The target is a transcriptional regulator with an XRE-family helix-turn-helix domain, from Alphaproteobacteria: MKPIQLKMARAAAGLGVRELAEKAGVTANTVTRIENGADAKQSTLDALRAVLEKDVIFLEDGATTPGGPGVRVRLASRSTIDTNEGQVIQYPEFLEGDGGPGSGG

The starting design is a minibinder of 78 residues: MLRMVYLDRKTGNLVFVYRLKEGRTITVPVYQDAGPAEIDRAVDRNAALMARKGMPLSKKEIREVKAFIKMFLRIFNK

The site has two parts. In one, the binder's first strand pairs with a target strand: binder Arg3, Val5 and Leu7 make backbone hydrogen bonds with target Val73, Val71, Pro69 and Gly68, and binder Arg9, in the next loop, forms a salt bridge with target Asp61. In the other, the binder's second helix sets Phe72, Ile75 and Phe76 against a mostly nonpolar patch made of target Ile4, Lys7, Met8, Ala11, Ala12 and Gly14.

All structures and binding effects here are model predictions, and experiments might show otherwise. Each variant is compared with the baseline, the best design so far, which at first is the starting design. Changes always refer to the binder.

With Arg9Glu, predicted affinity is essentially unaltered. The loop arginine pairs with target Asp61 and rests against target Gly68. Glutamate puts a negative charge beside that aspartate and, in a shifted pose, lies against target Gly68 and Pro69. Trading attraction for repulsion might be expected to cost something, so the result suggests that this salt bridge contributes little. The baseline stays.

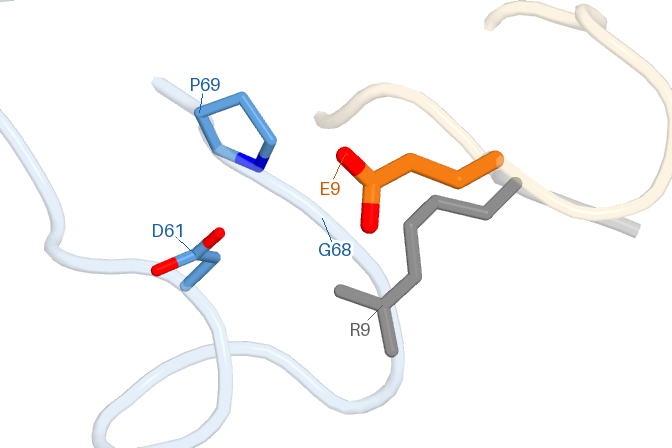
Arg9Glu near target Asp61, Gly68 and Pro69, with the old side chain in gray, the new one in orange and target residues in blue. Only one of the repeated predictions is pictured each time, with dashes for its possible hydrogen bonds; a bond that most other predictions lack is treated as absent in the text.

Arg9Lys leaves predicted affinity for the target about as it is. Lysine also carries a positive charge on a long, flexible chain, and it preserves both the salt bridge to target Asp61 and the contact with target Gly68. The change is not carried forward.

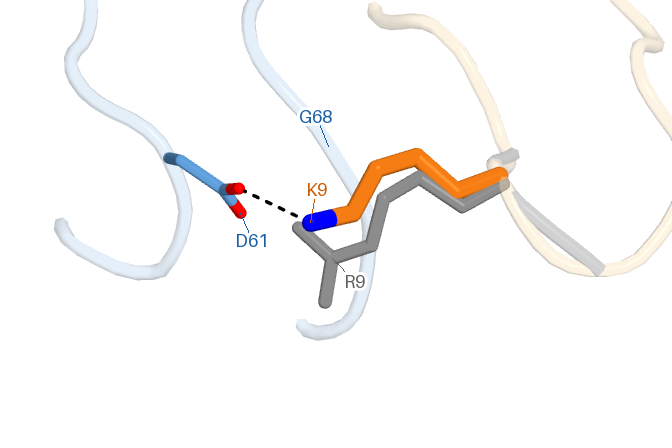
Arg9Lys beside target Asp61 and Gly68.

Should Phe76Glu be adopted, the target is expected to be held far more weakly. On the binder's second helix, phenylalanine covers target Ile4, Lys7, Met8 and Ala11. Glutamate retains only Lys7, with which it forms a salt bridge. The pose moves, and binder Leu2, Arg3 and Phe72 lose their packing against target Arg72, Val73 and Ala12, respectively. An ion pair appears to be poor compensation for the ring's nonpolar contacts, and Phe76 stays.

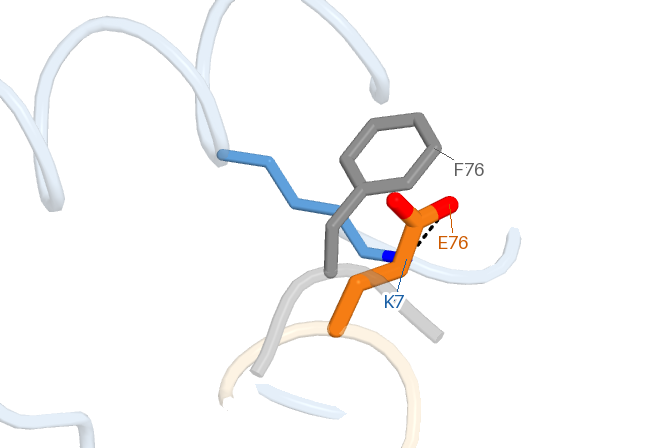
Phe76Glu next to target Lys7.

For Arg63Asn, computed affinity is much the same. This position also lies on the second helix, but neither the long, charged arginine nor the short, neutral asparagine keeps a lasting contact with the target. The pose shifts without evident benefit, and the baseline stands.

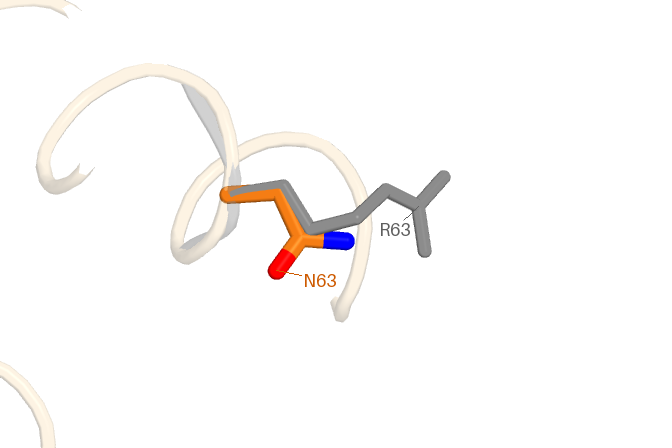
Arg63Asn, with no target residue near enough to be drawn.

Phe76Asp greatly weakens predicted affinity. Aspartate is shorter than glutamate and holds none of the ring's contacts, even with target Lys7. As the binder resettles, its Arg3 comes near the like charge of target Arg72. Binder Leu2 moves from target Arg72 to Ala12, and binder Phe72 from target Ala12 to Lys7. Loss of the ring's fit on the nonpolar patch is again the likely cause, and the change is dropped.

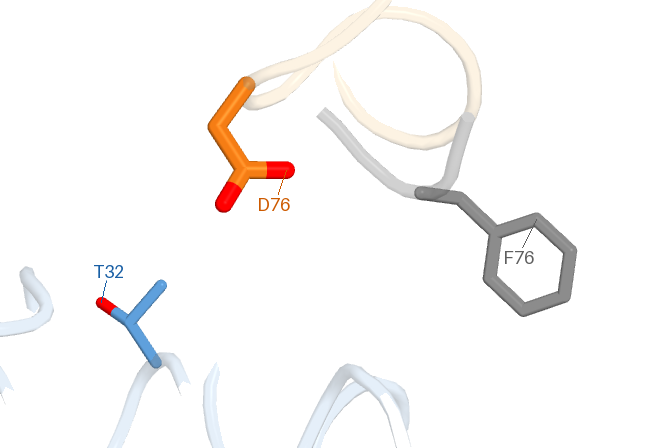
Phe76Asp, shown with target Thr32.

If Phe76Lys is adopted, the modelled hold on the target becomes far weaker. Lysine lies against target Lys7 in an altered pose, but gives up target Ile4, Met8 and Ala11. Since both signs of charge fare badly, the problem is probably the removal of a well-fitting hydrophobic group. The baseline keeps its phenylalanine.

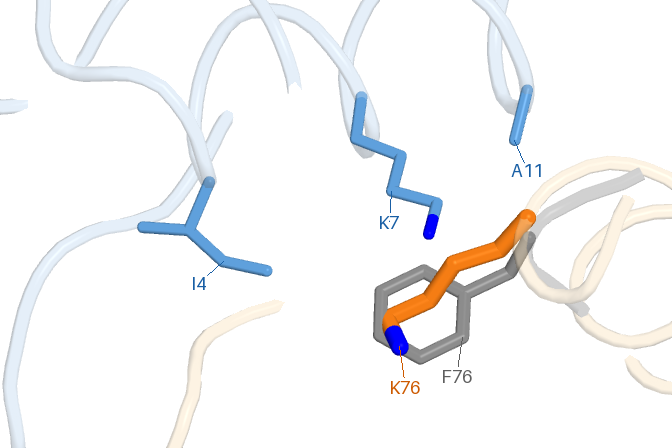
Phe76Lys with target Ile4, Lys7 and Ala11.

Predicted affinity for Arg9Ala is about level with the baseline. Cutting the loop side chain back to a methyl group removes the salt bridge to target Asp61 and the contact with target Gly68, and the pose shifts. As with the charge reversal, an interaction that looks useful in a structure seems to be dispensable. The baseline is unchanged.

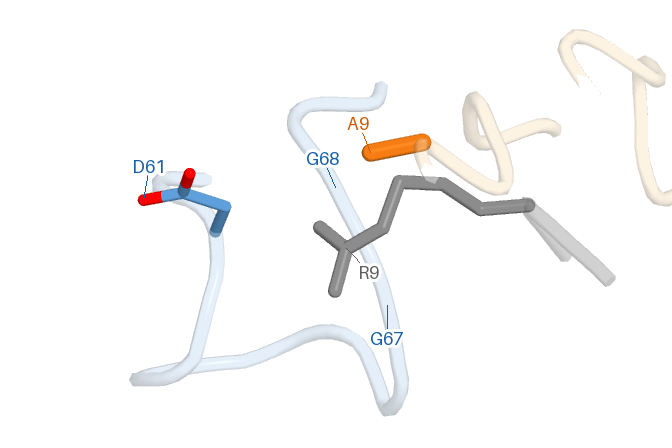
Arg9Ala near target Asp61, Gly67 and Gly68.

Arg63Lys makes no appreciable difference to computed affinity. The swap keeps the positive charge on the second helix, and although the binder moves, neither residue engages the target consistently. There is no apparent interaction to gain or lose, and arginine remains.

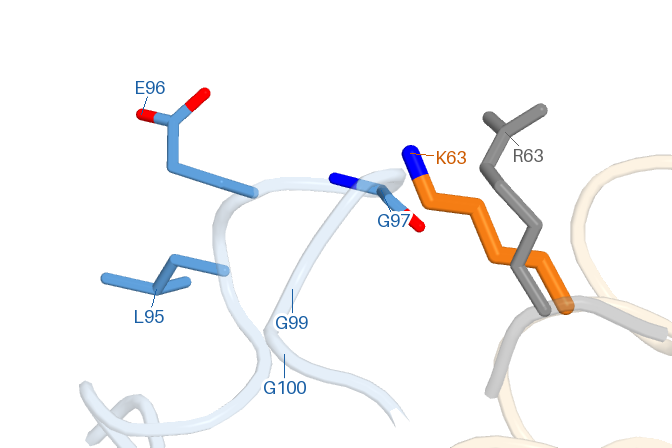
Arg63Lys with target Leu95, Glu96, Gly97, Gly99 and Gly100.

With Arg41Ala in place, the target is predicted to be held about equally tightly. Position 41 belongs to the binder's first helix and has no stable partner on the target before or after. Removing most of the side chain alters the pose but takes no direct contact away. The change is not kept.

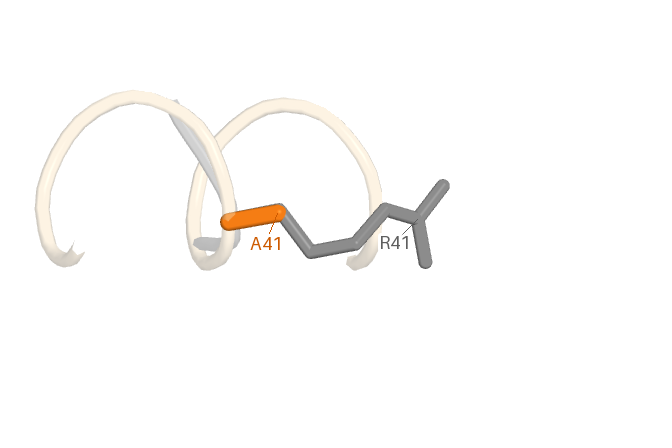
Arg41Ala, with no target residue within drawing range.

For Asp40Ser, modelled affinity is again effectively unaltered. This change removes a negative charge from the neighboring position on the first helix, where neither aspartate nor serine reliably reaches the target. The pose differs, but a new pose need not be a better or worse one. The starting design is still the baseline.

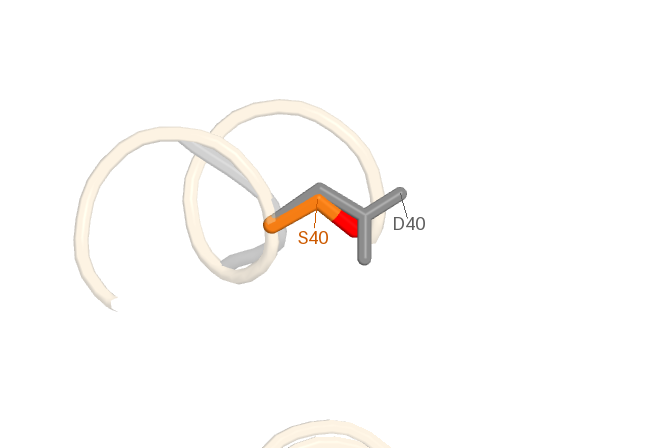
Asp40Ser, with no target residue close enough to show.

Lys78Gln improves predicted affinity for the target. At the binder's C-terminus, lysine only grazes target Arg10 and Val17. Glutamine, in a shifted pose, brushes the same residues and target Gly16. Such faint contacts do not explain the gain by themselves, though removing a positive charge near target Arg10 may relieve some repulsion. This variant becomes the baseline.

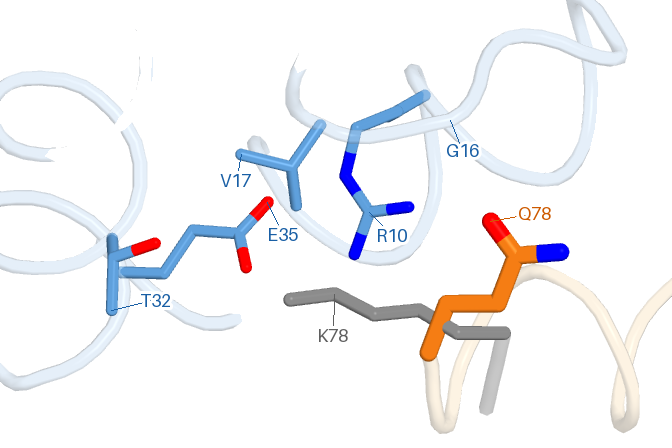
Lys78Gln among target Arg10, Gly16, Val17, Thr32 and Glu35.

Should Arg9Lys be added to this new baseline, the expected hold on the target stays about the same. Lysine once more keeps the salt bridge with target Asp61 and the contact with target Gly68. A shift in pose brings binder Met4 against target Phe94, to no clear advantage, so Arg9 is retained.

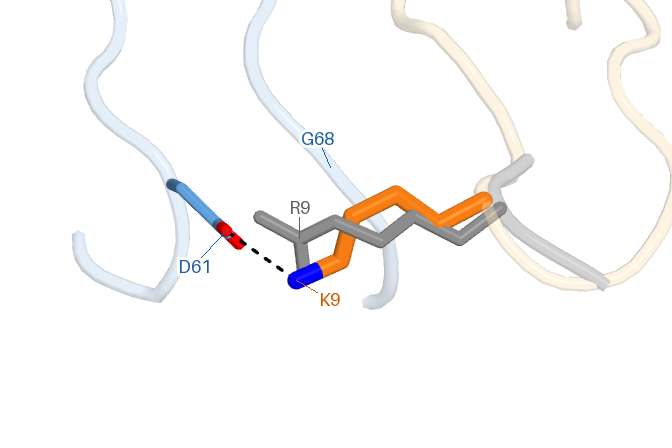
Arg9Lys, drawn with target Asp61 and Gly68.

With Leu14Trp, predicted affinity is compromised. Leucine on the binder's second strand scarcely reaches target Met8, whereas the large indole settles against it. The binder repositions, and its Arg45, Phe68 and Met71 pick up target Asp98, Ala12 and Gly14, respectively. However, binder Val5 loses target Met8, and binder Ile75 loses its backbone hydrogen bond to target Arg10. The added bulk may displace interactions worth more than those it creates. Leu14 stays.

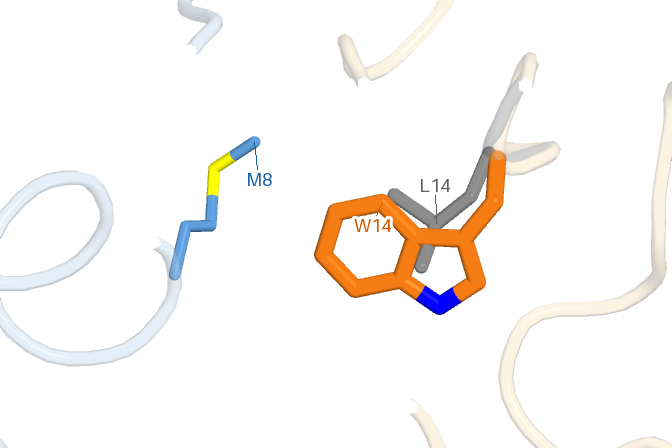
Leu14Trp beside target Met8.

Met1Gly raises computed affinity. Methionine, at the start of the first strand, makes a backbone hydrogen bond to target Asp82, while glycine has only a glancing contact with target Leu75. In the new pose, binder Asn13 meets target Pro101 and binder Pro29 meets target Gly99 and Gly100, although binder Phe76 leaves target Ala11. A smaller, more flexible terminus may let the binder seat itself better, but the contacts give no clear explanation. The change joins Lys78Gln in the baseline.

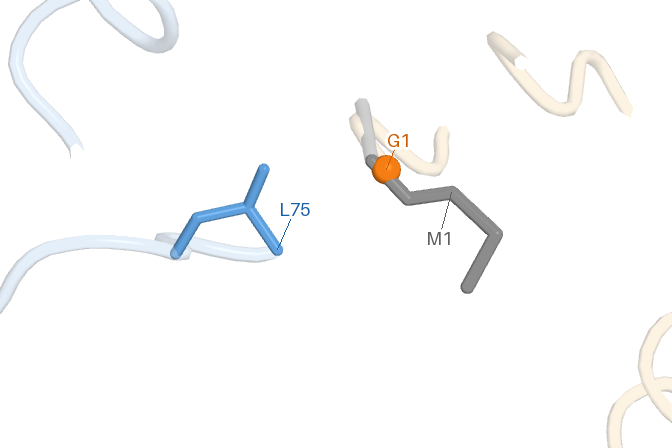
Met1Gly near target Leu75.

If Arg3Asp is adopted, the target is predicted to be held more tightly. This first-strand position keeps its backbone hydrogen bond with target Val73. The side chain stops packing against that valine and instead forms a salt bridge with target Arg72. The pose adjusts, and binder Met4, Asn13 and Pro29 part from target Leu59, Pro101 and Gly99, respectively. Complementary charge on strands already aligned by their backbones plausibly outweighs these losses. Asp3 is carried forward with Gly1 and Gln78.

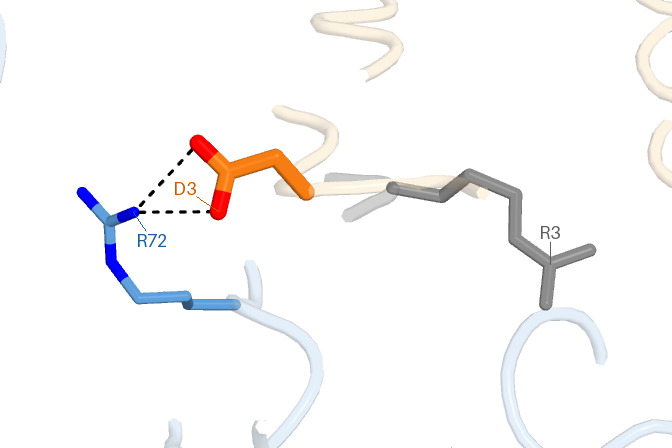
Arg3Asp next to target Arg72.

For Phe76Trp, modelled affinity is reduced. Tryptophan covers target Ile4, Lys7 and Met8, as phenylalanine does in this baseline, and adds a backbone hydrogen bond to Lys7. Yet the pose shifts, binder Phe72 comes off target Met8, and binder Gln78 loses a hydrogen bond that it now makes in the baseline to the backbone of target Val17. The larger ring probably disturbs the seating of the helix, so size seems to matter along with hydrophobicity. Phe76 is kept.

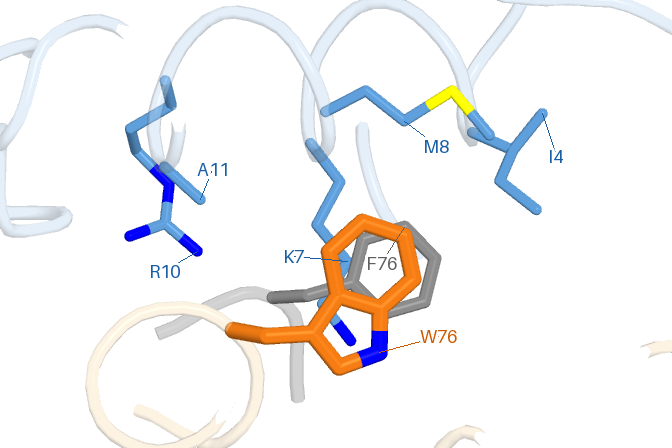
Phe76Trp with target Ile4, Lys7, Met8, Arg10 and Ala11.

Arg63Asn, made on the current baseline, leaves predicted affinity roughly where it is. The binder shifts, but neither side chain finds a persistent partner on the target. The changes adopted elsewhere do not appear to have given this helix position a role, and the baseline stands.

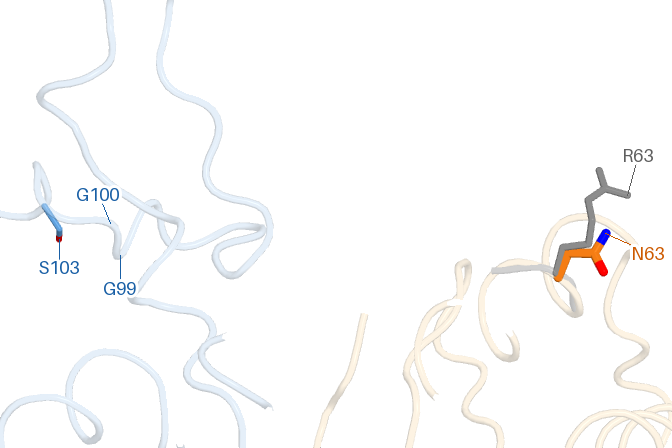
Arg63Asn with target Gly99, Gly100 and Ser103.

Should Leu7Ile be adopted, the target is expected to be held about as tightly as before. The first strand keeps its backbone hydrogen bonds with target Gly68 and Pro69. Isoleucine, whose branched shape suits strands, adds contact with target Ile4 and Met8, and in the shifted pose binder Leu14 also meets that methionine. The contacts do not reveal why the extra packing brings no gain. Leu7 remains.

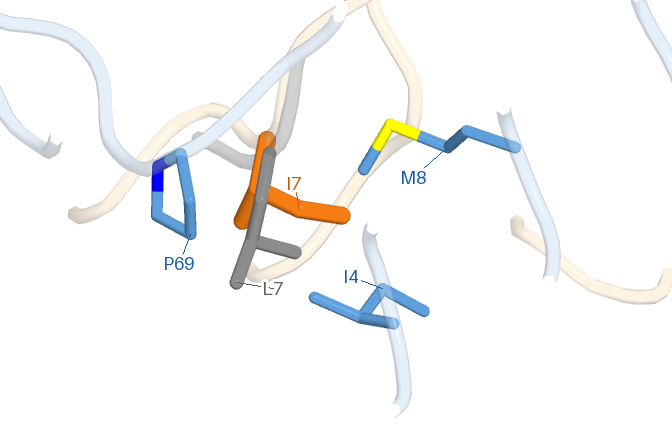
Leu7Ile beside target Ile4, Met8 and Pro69.

The best design overall combines Met1Gly, Arg3Asp and Lys78Gln. Its interface is modelled with confidence, and it is predicted to bind far better than the starting design.

Its sequence is: GLDMVYLDRKTGNLVFVYRLKEGRTITVPVYQDAGPAEIDRAVDRNAALMARKGMPLSKKEIREVKAFIKMFLRIFNQ

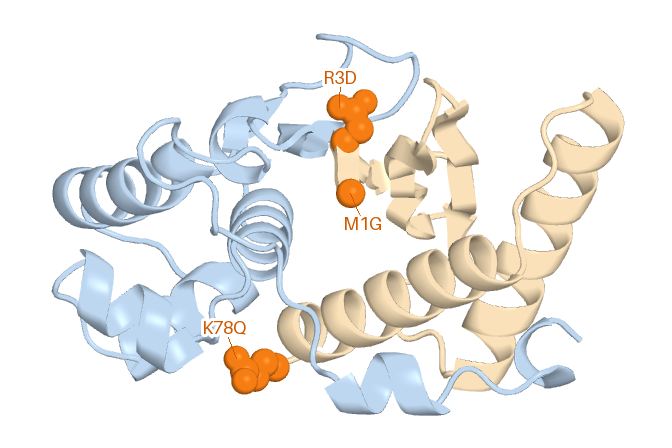
The whole final complex, with the target in pale blue, the binder in pale orange and the side chains that differ from the start as orange spheres.

Against this target, the predictions favor a paired strand beside a closely fitted helix. Binder positions 3, 5 and 7 supply the backbone hydrogen bonds. Position 3 does better with aspartate facing target Arg72, Val5 offers a compact nonpolar group to target Met8, and position 7 accepts leucine or isoleucine. On the helix, binder Phe72, Ile75 and Phe76 cover the nonpolar patch, with phenylalanine the best residue tried at 76. At the binder's ends, the predictions prefer glycine at 1 and neutral glutamine at 78, for less certain reasons.

Binder positions 9, 40, 41 and 63 are indifferent to the changes tried, even though Arg9 forms a salt bridge. What the predictions disfavor most is a charged side chain at 76. They also count against tryptophan at 14 or 76, where a gain in local contact comes with losses elsewhere in the interface.